# Side-chain choices for a nanobody against RuvA

How does a binder cover exposed hydrophobic side chains while accommodating the charged and polar groups beside them? That is the problem posed by this site on the Holliday junction branch migration subunit RuvA from Clostridiaceae, where isoleucines lie among serines, lysines and an aspartate.

Target sequence: MFEYIKGKVSDVIIDKIIIEVGGIGYRIFSSINSAANIKQGDNVTVFTHFVLKEDEISLYGFITRKELDMFQKLISVSKVGPKVAISILSTYSPESLANNIMNNNIANISKAPGVGKKTAERIILELKDKVKHYGLELDYDSGLDYSSSNDEVVDALISLGYHRQEAERILSSIKDNNLTTEEMIKEALKLLMK

Starting nanobody: QVQLQESGGGLVQPGGSLRLSCAASGFTLSNSFMYWVRQAPEKGLEWVSYILGPIGLIYYADSVKGRFTVSRDNAKNTLYLQMNSLKPEDAAQYYCAKPWYDSDSQDTYYRGQGTQVTVSS

Computed backbone of the complex, before any changes:
Amino acid sequence: MFEYIKGKVSDVIIDKIIIEVGGIGYRIFSSINSAANIKQGDNVTVFTHFVLKEDEISLYGFITRKELDMFQKLISVSKVGPKVAISILSTYSPESLANNIMNNNIANISKAPGVGKKTAERIILELKDKVKHYGLELDYDSGLDYSSSNDEVVDALISLGYHRQEAERILSSIKDNNLTTEEMIKEALKLLMK
Amino acid sequence: QVQLQESGGGLVQPGGSLRLSCAASGFTLSNSFMYWVRQAPEKGLEWVSYILGPIGLIYYADSVKGRFTVSRDNAKNTLYLQMNSLKPEDAAQYYCAKPWYDSDSQDTYYRGQGTQVTVSS
């Protein structure tokens, strides 16, 4: 019913975004990744999934189509509802989640609050063939500019769900310049996951 | 069962510092998302920090970046907010919060009673 809502952010309240359009405030449940990247007064487009049930009218929404698409894939999995899907997308970006699914990383997926081992296994089983297009090297929103070596590592960390400033800080703490790009990513993740 | 108790607020001059504490019981801080939020008089809740405990990542609102730092003590199951270079606009009731993921709840979060931060010359 609602494909997207475009308007001014009137409030960001924990796990909810309030978008005002023509005097109407739409309450939209979202991930931390979406909510952390907007603030009151911003003009935004939120891509939505509408839920209509006997006792529920709800909007779920995200600031990127990739996040909405992954949300819709997650809720298609048995025993995965909208709130569990939001928990997963608050823990991982769509790209990072896709990598964990493709690599059968049950332990990482289970880190999301409300996700046990059986649920993580079900997510992997049902989505493994549906998430291949989320690969790290083909991030359509970031552009493809690998002329700088440190920018490759930063872009990889961002696609895994880390902020640019945090990624750059961690990389500056790694003083050994003999590391390959892959080794640098592993060292940075080790420090970020401490 | 889940309980959150904020403390450490008080009166401070502009440019001063305070450290807020959030004592948690009924769950493990490192396995949960946590929020620092604040509410000034006649204003709604404003988020200050999102804490993604399971992966150790912390987001800060633009208004507090570089001035506020979140830390935690896992042995005490306590979350901290170190507030430096305080401004009059930082004066508010501060809460820590934990989101609900139980399907039976009204979309609510747990929070304590809060702790007051007052910034005046």
């Amino acid at each position: 019913m609602f494909e997207y809502i475009k308007g001014k952010v009137s409030d960001v309240i924990i796990d909810k975004i309030i978008i005002e359009v023509g005097g109407i405030g739409y309450r939209i449940f979202s991930s931390i990744n979406s909510a952390a990247n907007i603030k009151q007064g911003d003009n935004v487009t939120v891509f939505t999934h509408f839920v209509l049930k006997e006792d529920e009218i709800s909007l779920y929404g995200f600031i990127t189509r990739k996040e909405l698409d992954m949300f819709q894939k997650l809720i298609s999995v048995s025993k995965v509802g909208p709130k569990v899907a939001i928990s997963i997308l608050s823990t991982y970006s769509p790209e990072s989640l896709a990598n964990n699914i493709m690599n059968n990383n049950i332990a990482n997926i289970s880190k999301a609050p409300g996700v046990g081992k059986k649920t993580a296994e079900r997510i992997i089983l049902e989505l493994k063939d549906k998430v291949k297009h989320y690969g790290l090297e083909l991030d359509y929103d970031s552009g493809l500019d690998y002329s700088s070596s440190n920018d490759e590592v930063v872009d990889a960390l961002i696609s895994l769900g880390y902020h640019r400033q945090e990624a750059e800080r961690i990389l500056s703490s790694i003083k050994d310049n003999n590391l390959t790009t892959e080794e640098m990513i592993k060292e940075a993740l080790k420090l970020l996951m401490k | 069962q889940v309980q959150l108790q904020e403390s450490g607020g008080g009166l401070v001059q502009p440019g001063g510092s305070l450290r807020l504490s959030c004592a948690a019981s009924g769950f493990t801080l490192s396995n949960s998302f946590m929020y620092w939020v604040r509410q000034a008089p006649e204003k709604g809740l404003e988020w200050v920090s999102y804490i993604l405990g399971p992966i150790g990542l912390i987001y800060y609102a633009d208004s507090v970046k570089g001035r506020f730092t979140v830390s935690r003590d896992n042995a005490k199951n306590t979350l901290y907010l170190q507030m430096n270079s305080l401004k009059p606009e930082d004066a508010a009731q501060y809460y820590c919060a934990k989101p609900w993921y139980d399907s039976d709840s009204q979309d609510t979060y747990y929070r304590g009673q809060g702790t007051q931060v007052t910034v005046s010359s």

Numbering runs sequentially along each chain, without an antibody scheme, and CDR1 to CDR3 are the nanobody's variable loops. All structures and outcomes here are computed predictions, untested by experiment. Each design is made from the best one so far, called the parent sequence, and every substitution is in the binder.

1. With Y101→F in CDR3, binding would probably improve. The tyrosine lies against target K83, S87 and P113, whereas the phenylalanine, in a shifted pose, meets target I32, I86, S87 and S90. Binder W100 also gains hydrogen bonds to target D15, although binder Y50 loses one to the target backbone. Removing the hydroxyl plausibly lets the ring settle among the isoleucines. This becomes the parent sequence.

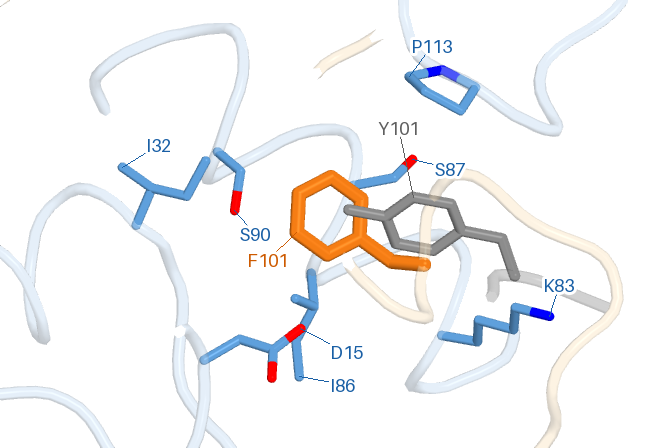
Y101→F, with the old side chain gray, the new one orange and target residues, including I32, I86 and S87, blue. In every panel, a dashed line is a polar contact in that particular model; the discussion ignores those that don't recur across predictions.

2. The binder bearing Y50→F/F101→Y is predicted to engage the target far less tightly than the parent sequence. Y50 in CDR2 normally rests on target I32 and A36, but this design has no reliable pose. Restoring tyrosine at 101 probably contributes, and the cost of removing the hydroxyl at 50 cannot be separated from it.

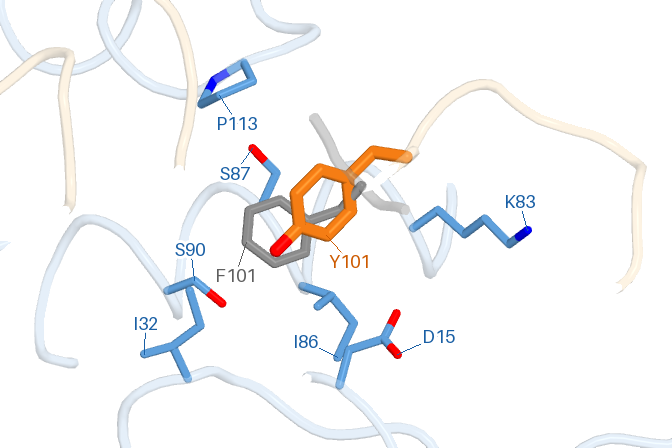
F101→Y, shown with target I32, I86, S87 and S90.

3. Under F33→G/Y50→T/D102→Y, interaction is expected to be strongly disfavoured. In the parent sequence, F33 in CDR1 covers target I32, S90, T91 and P113, while Y50 shares I32 and D102 shares P113. The new design cannot be placed with confidence. Stripping two rings from around I32 is a plausible cause, though no substitution is isolated.

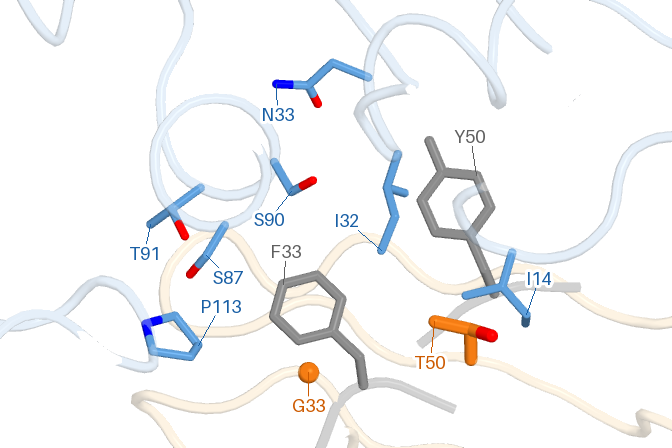
F33→G/Y50→T, with target I14, I32, T91 and P113.

4. Benchmarked against the parent sequence, Y50→T/L57→K/W100→D ranks about equally for predicted binding. T50 keeps target I32 but loses A36, and K57 exchanges leucine's packing against target Y162 for a slight touch on G161. D100 gives up tryptophan's contacts with target D15 and F29 and makes a backbone hydrogen bond to K83. The pose shifts, and new packing by binder F33, W47 and L52 may compensate. The parent sequence stays.

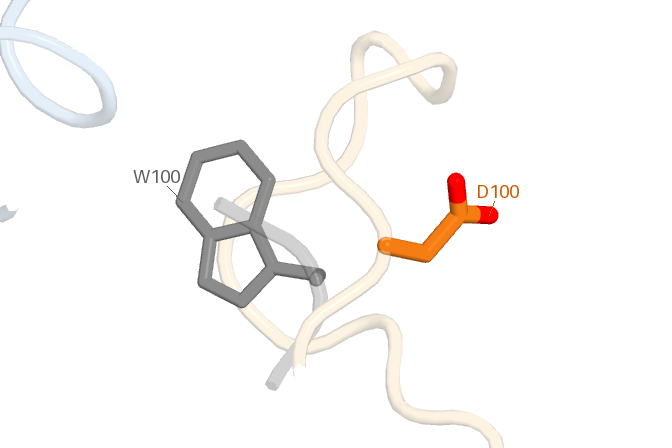
W100→D, with the old binder laid onto the new pose.

5. The set F33→Y/F101→K falls far short of the parent sequence in predicted binding. Both phenylalanines contact target I32 and S90, and no dependable pose emerges once they are replaced. Adding a hydroxyl and a charge to this partly hydrophobic surface may be costly, since polar groups must shed water to be buried.

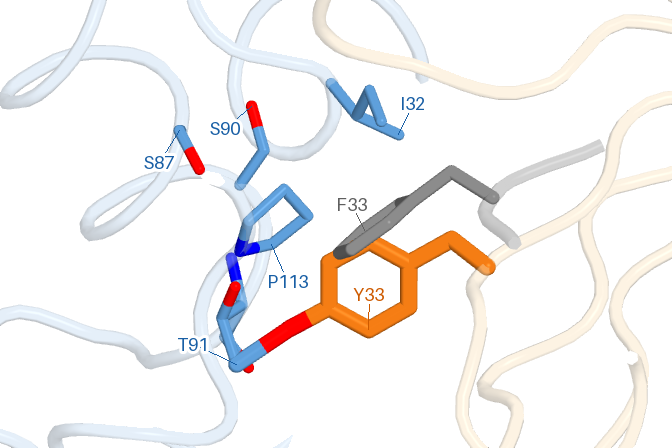
F33→Y, with target I32, S90, T91 and P113.

6. The affinity of the P99→Y design is estimated to be far lower than that of the parent sequence. This CDR3 proline only grazes target I14 and D15, yet replacing it leaves the pose uncertain. Tyrosine may be too bulky here, or the loop may need proline's restricted backbone.

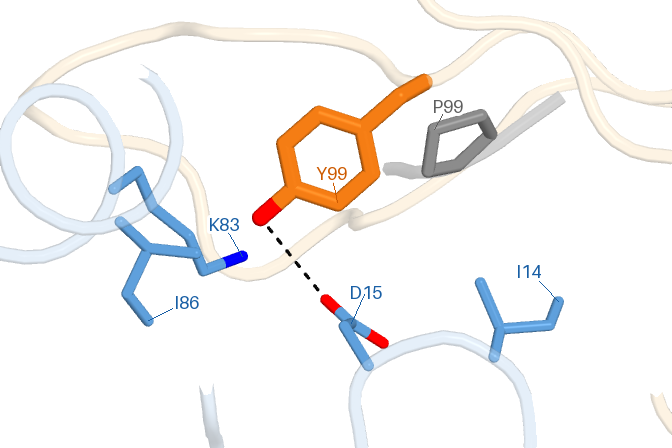
P99→Y, with target I14, D15, K83 and I86.

7. With F33→L alone, binding would probably be severely compromised. The ring spans target I32, S90, T91 and P113, and the leucine design finds no convincing placement. Hydrophobicity alone therefore seems insufficient, and a broad, flat side chain may be needed to reach across these residues.

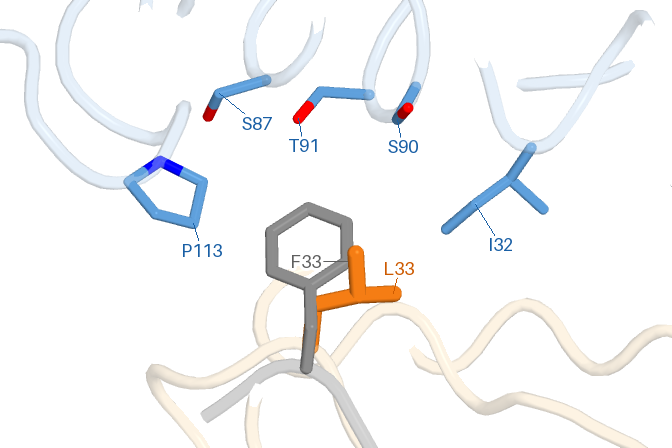
F33→L, with target I32, S87, S90, T91 and P113.

8. The binder bearing Y35→V/L57→K/S105→D is predicted to engage the target more tightly than the parent sequence. V35 in CDR1 keeps target I14 but releases I32. Position 57 in CDR2 leaves target Y162 and brushes E166, while position 105 in CDR3 loses its backbone hydrogen bond to target K83. Binder F101 gains a backbone hydrogen bond to target D15 as W100 loses its side-chain one. Lysine may benefit from the nearby glutamate, but these mixed changes do not clearly explain the gain. All three substitutions carry forward.

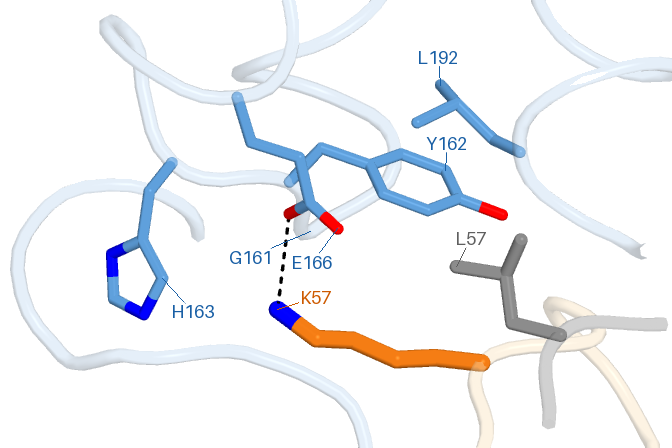
L57→K, with target G161, Y162, H163 and E166.

9. Under Y50→T/G56→N/W100→D, interaction is expected to be much less favourable. In a shifted pose, T50 lacks tyrosine's hydrogen bond to the target I14 backbone and only skims I14 and I32. D100 loses target D15, F29 and I86, leaving a backbone hydrogen bond to K83. Position 56 has no stable contact either way. Design 4 tolerates the same substitutions at 50 and 100, so the difference may lie in N56 or the changed parent sequence.

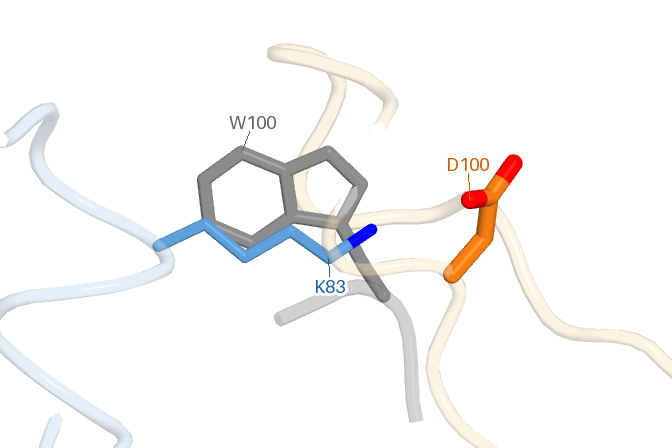
W100→D and target K83, with the old binder laid onto the new pose.

10. Compared with the parent sequence, S103→D in CDR3 ranks lower for predicted binding. The serine makes a backbone hydrogen bond to target K83, which the aspartate scarcely reaches, and binder F101 loses its bond to target D15. Placing an acid near a lysine does not guarantee a salt bridge.

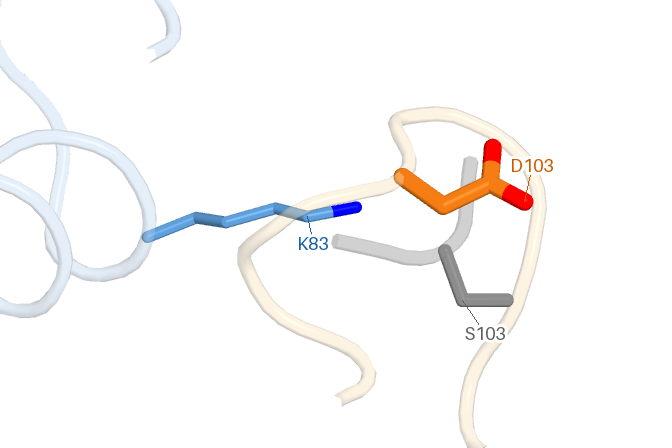
S103→D, with target K83.

11. The pair P54→G/W100→D is predicted to underperform the parent sequence by a wide margin. P54 in CDR2 ordinarily leans on target K111, and W100 on target D15, F29, K83 and I86. No trustworthy pose remains. A looser CDR2 and the loss of a large ring could both contribute.

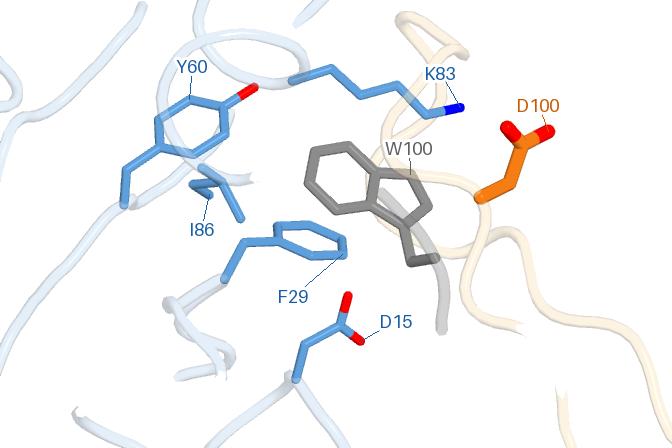
W100→D laid onto the earlier design's pose, with target D15, F29, K83 and I86.

12. For I55→M/F101→R/D102→L, affinity is estimated to be far below that of the parent sequence. Beforehand, I55 contacts target T91, Y92 and K111, F101 lies against target I32 and I86, and D102 touches target P113. The new contacts cannot be assigned reliably. As in design 5, a positive charge at 101 is a suspect, though neither design tests it alone.

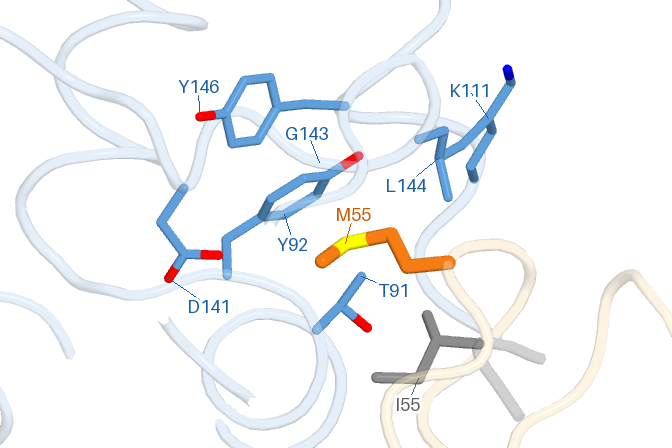
I55→M, with target T91, Y92 and K111.

13. With I58→V/S103→I, binding would probably improve. Position 58 in CDR2 has no lasting target contact before or after, and I103 preserves the backbone hydrogen bond to target K83. Binder Q106 gains its own backbone bond to K83 and P99 settles against target D15, while F101 loses its bond to D15. A subtle adjustment of CDR3 may help, but neither substitution can take sole credit. Both enter the parent sequence.

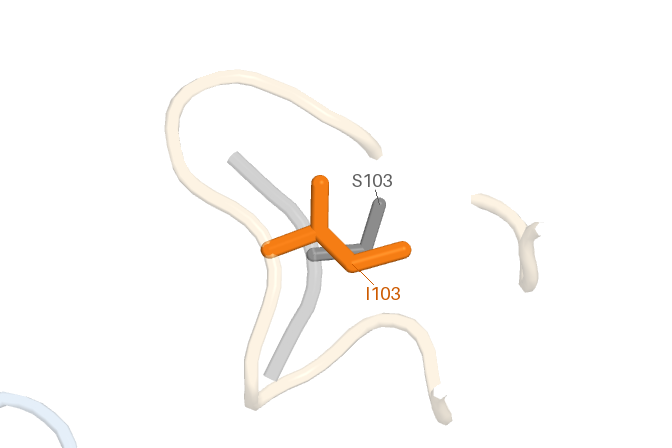
S103→I in close-up.

14. The binder bearing W100→M/D107→T in CDR3 is predicted to hold the target far less tightly than the parent sequence. Tryptophan hydrogen-bonds to target D15 and K83 and lies against F29, whereas methionine merely grazes K83. T107 loses aspartate's faint contacts with target K16 and F29. The missing indole, which offers both a broad face and a hydrogen-bond donor, is the likelier cause, although it is not isolated.

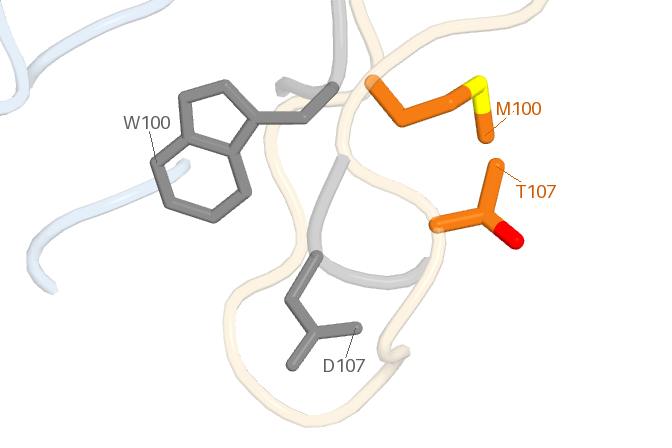
W100→M/D107→T, with the old binder laid onto the new pose.

15. Under F33→L/Y50→T/D102→S, interaction is expected to be heavily disfavoured. The original residues cover target I32, A36 and P113, among others, and Y50 bonds to the target I14 backbone. The new pose is unresolved. F33→L is damaging alone in design 7 and may be enough to explain this result.

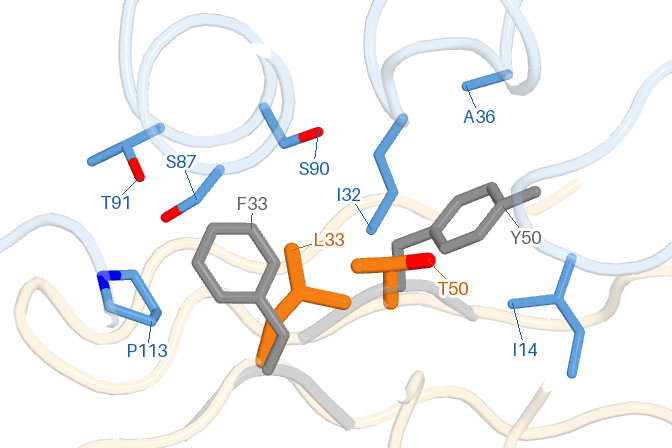
F33→L/Y50→T laid onto the earlier design's pose, with target I14, I32, A36 and P113.

16. The affinity of the P99→I design is estimated to be lower than that of the parent sequence. Isoleucine reaches target I14 and I32 in place of proline's contact with D15, while binder W100 loses its packing and backbone hydrogen bond to D15. Together with design 6, this suggests that proline helps position its neighbour.

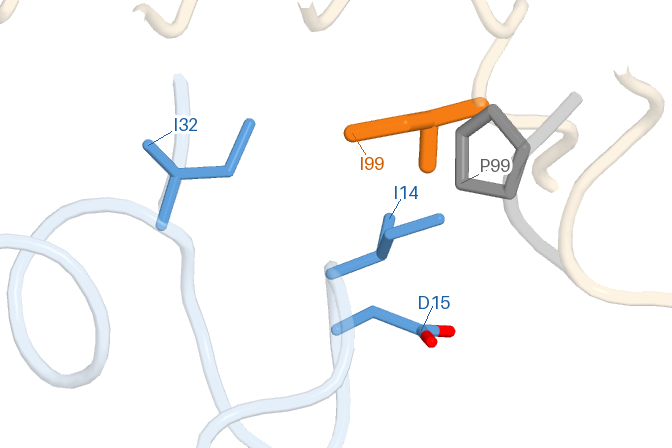
P99→I, with target I14, D15 and I32.

The best overall is design 13, which carries Y35→V/L57→K/I58→V/Y101→F/S103→I/S105→D and is predicted to bind far better than the starting nanobody.

Final sequence: QVQLQESGGGLVQPGGSLRLSCAASGFTLSNSFMVWVRQAPEKGLEWVSYILGPIGKVYYADSVKGRFTVSRDNAKNTLYLQMNSLKPEDAAQYYCAKPWFDIDDQDTYYRGQGTQVTVSS

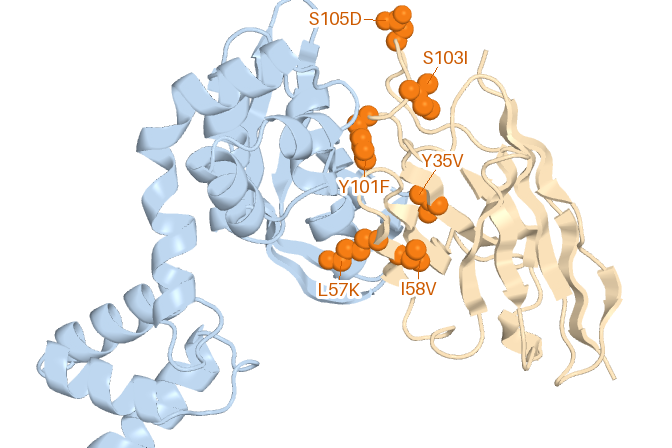
The final complex, with the target pale blue, the binder pale orange and side chains that differ from the start as orange spheres.

The predictions favour a binder that surrounds target I32 with aromatic rings: F33 reaching toward target T91 and P113, F101 toward I86 and S87, and Y50 toward A36 and the I14 backbone. The evidence is most direct for the phenylalanines, each supported by a single substitution. In CDR3 they favour proline at 99 and tryptophan at 100 against target D15, with backbone hydrogen bonds from positions 103 and 106 to target K83. Binder V35, V37 and Y109 give hydrophobic cover to target I14, while P54 and I55 meet target K111, T91 and Y92.

The predictions argue against leucine at binder position 33, tyrosine or probably a positive charge at 101, larger residues at 99, and aspartate at 103. They also favour keeping Y50 and W100, whose replacement is tolerated only in one design with a shifted pose.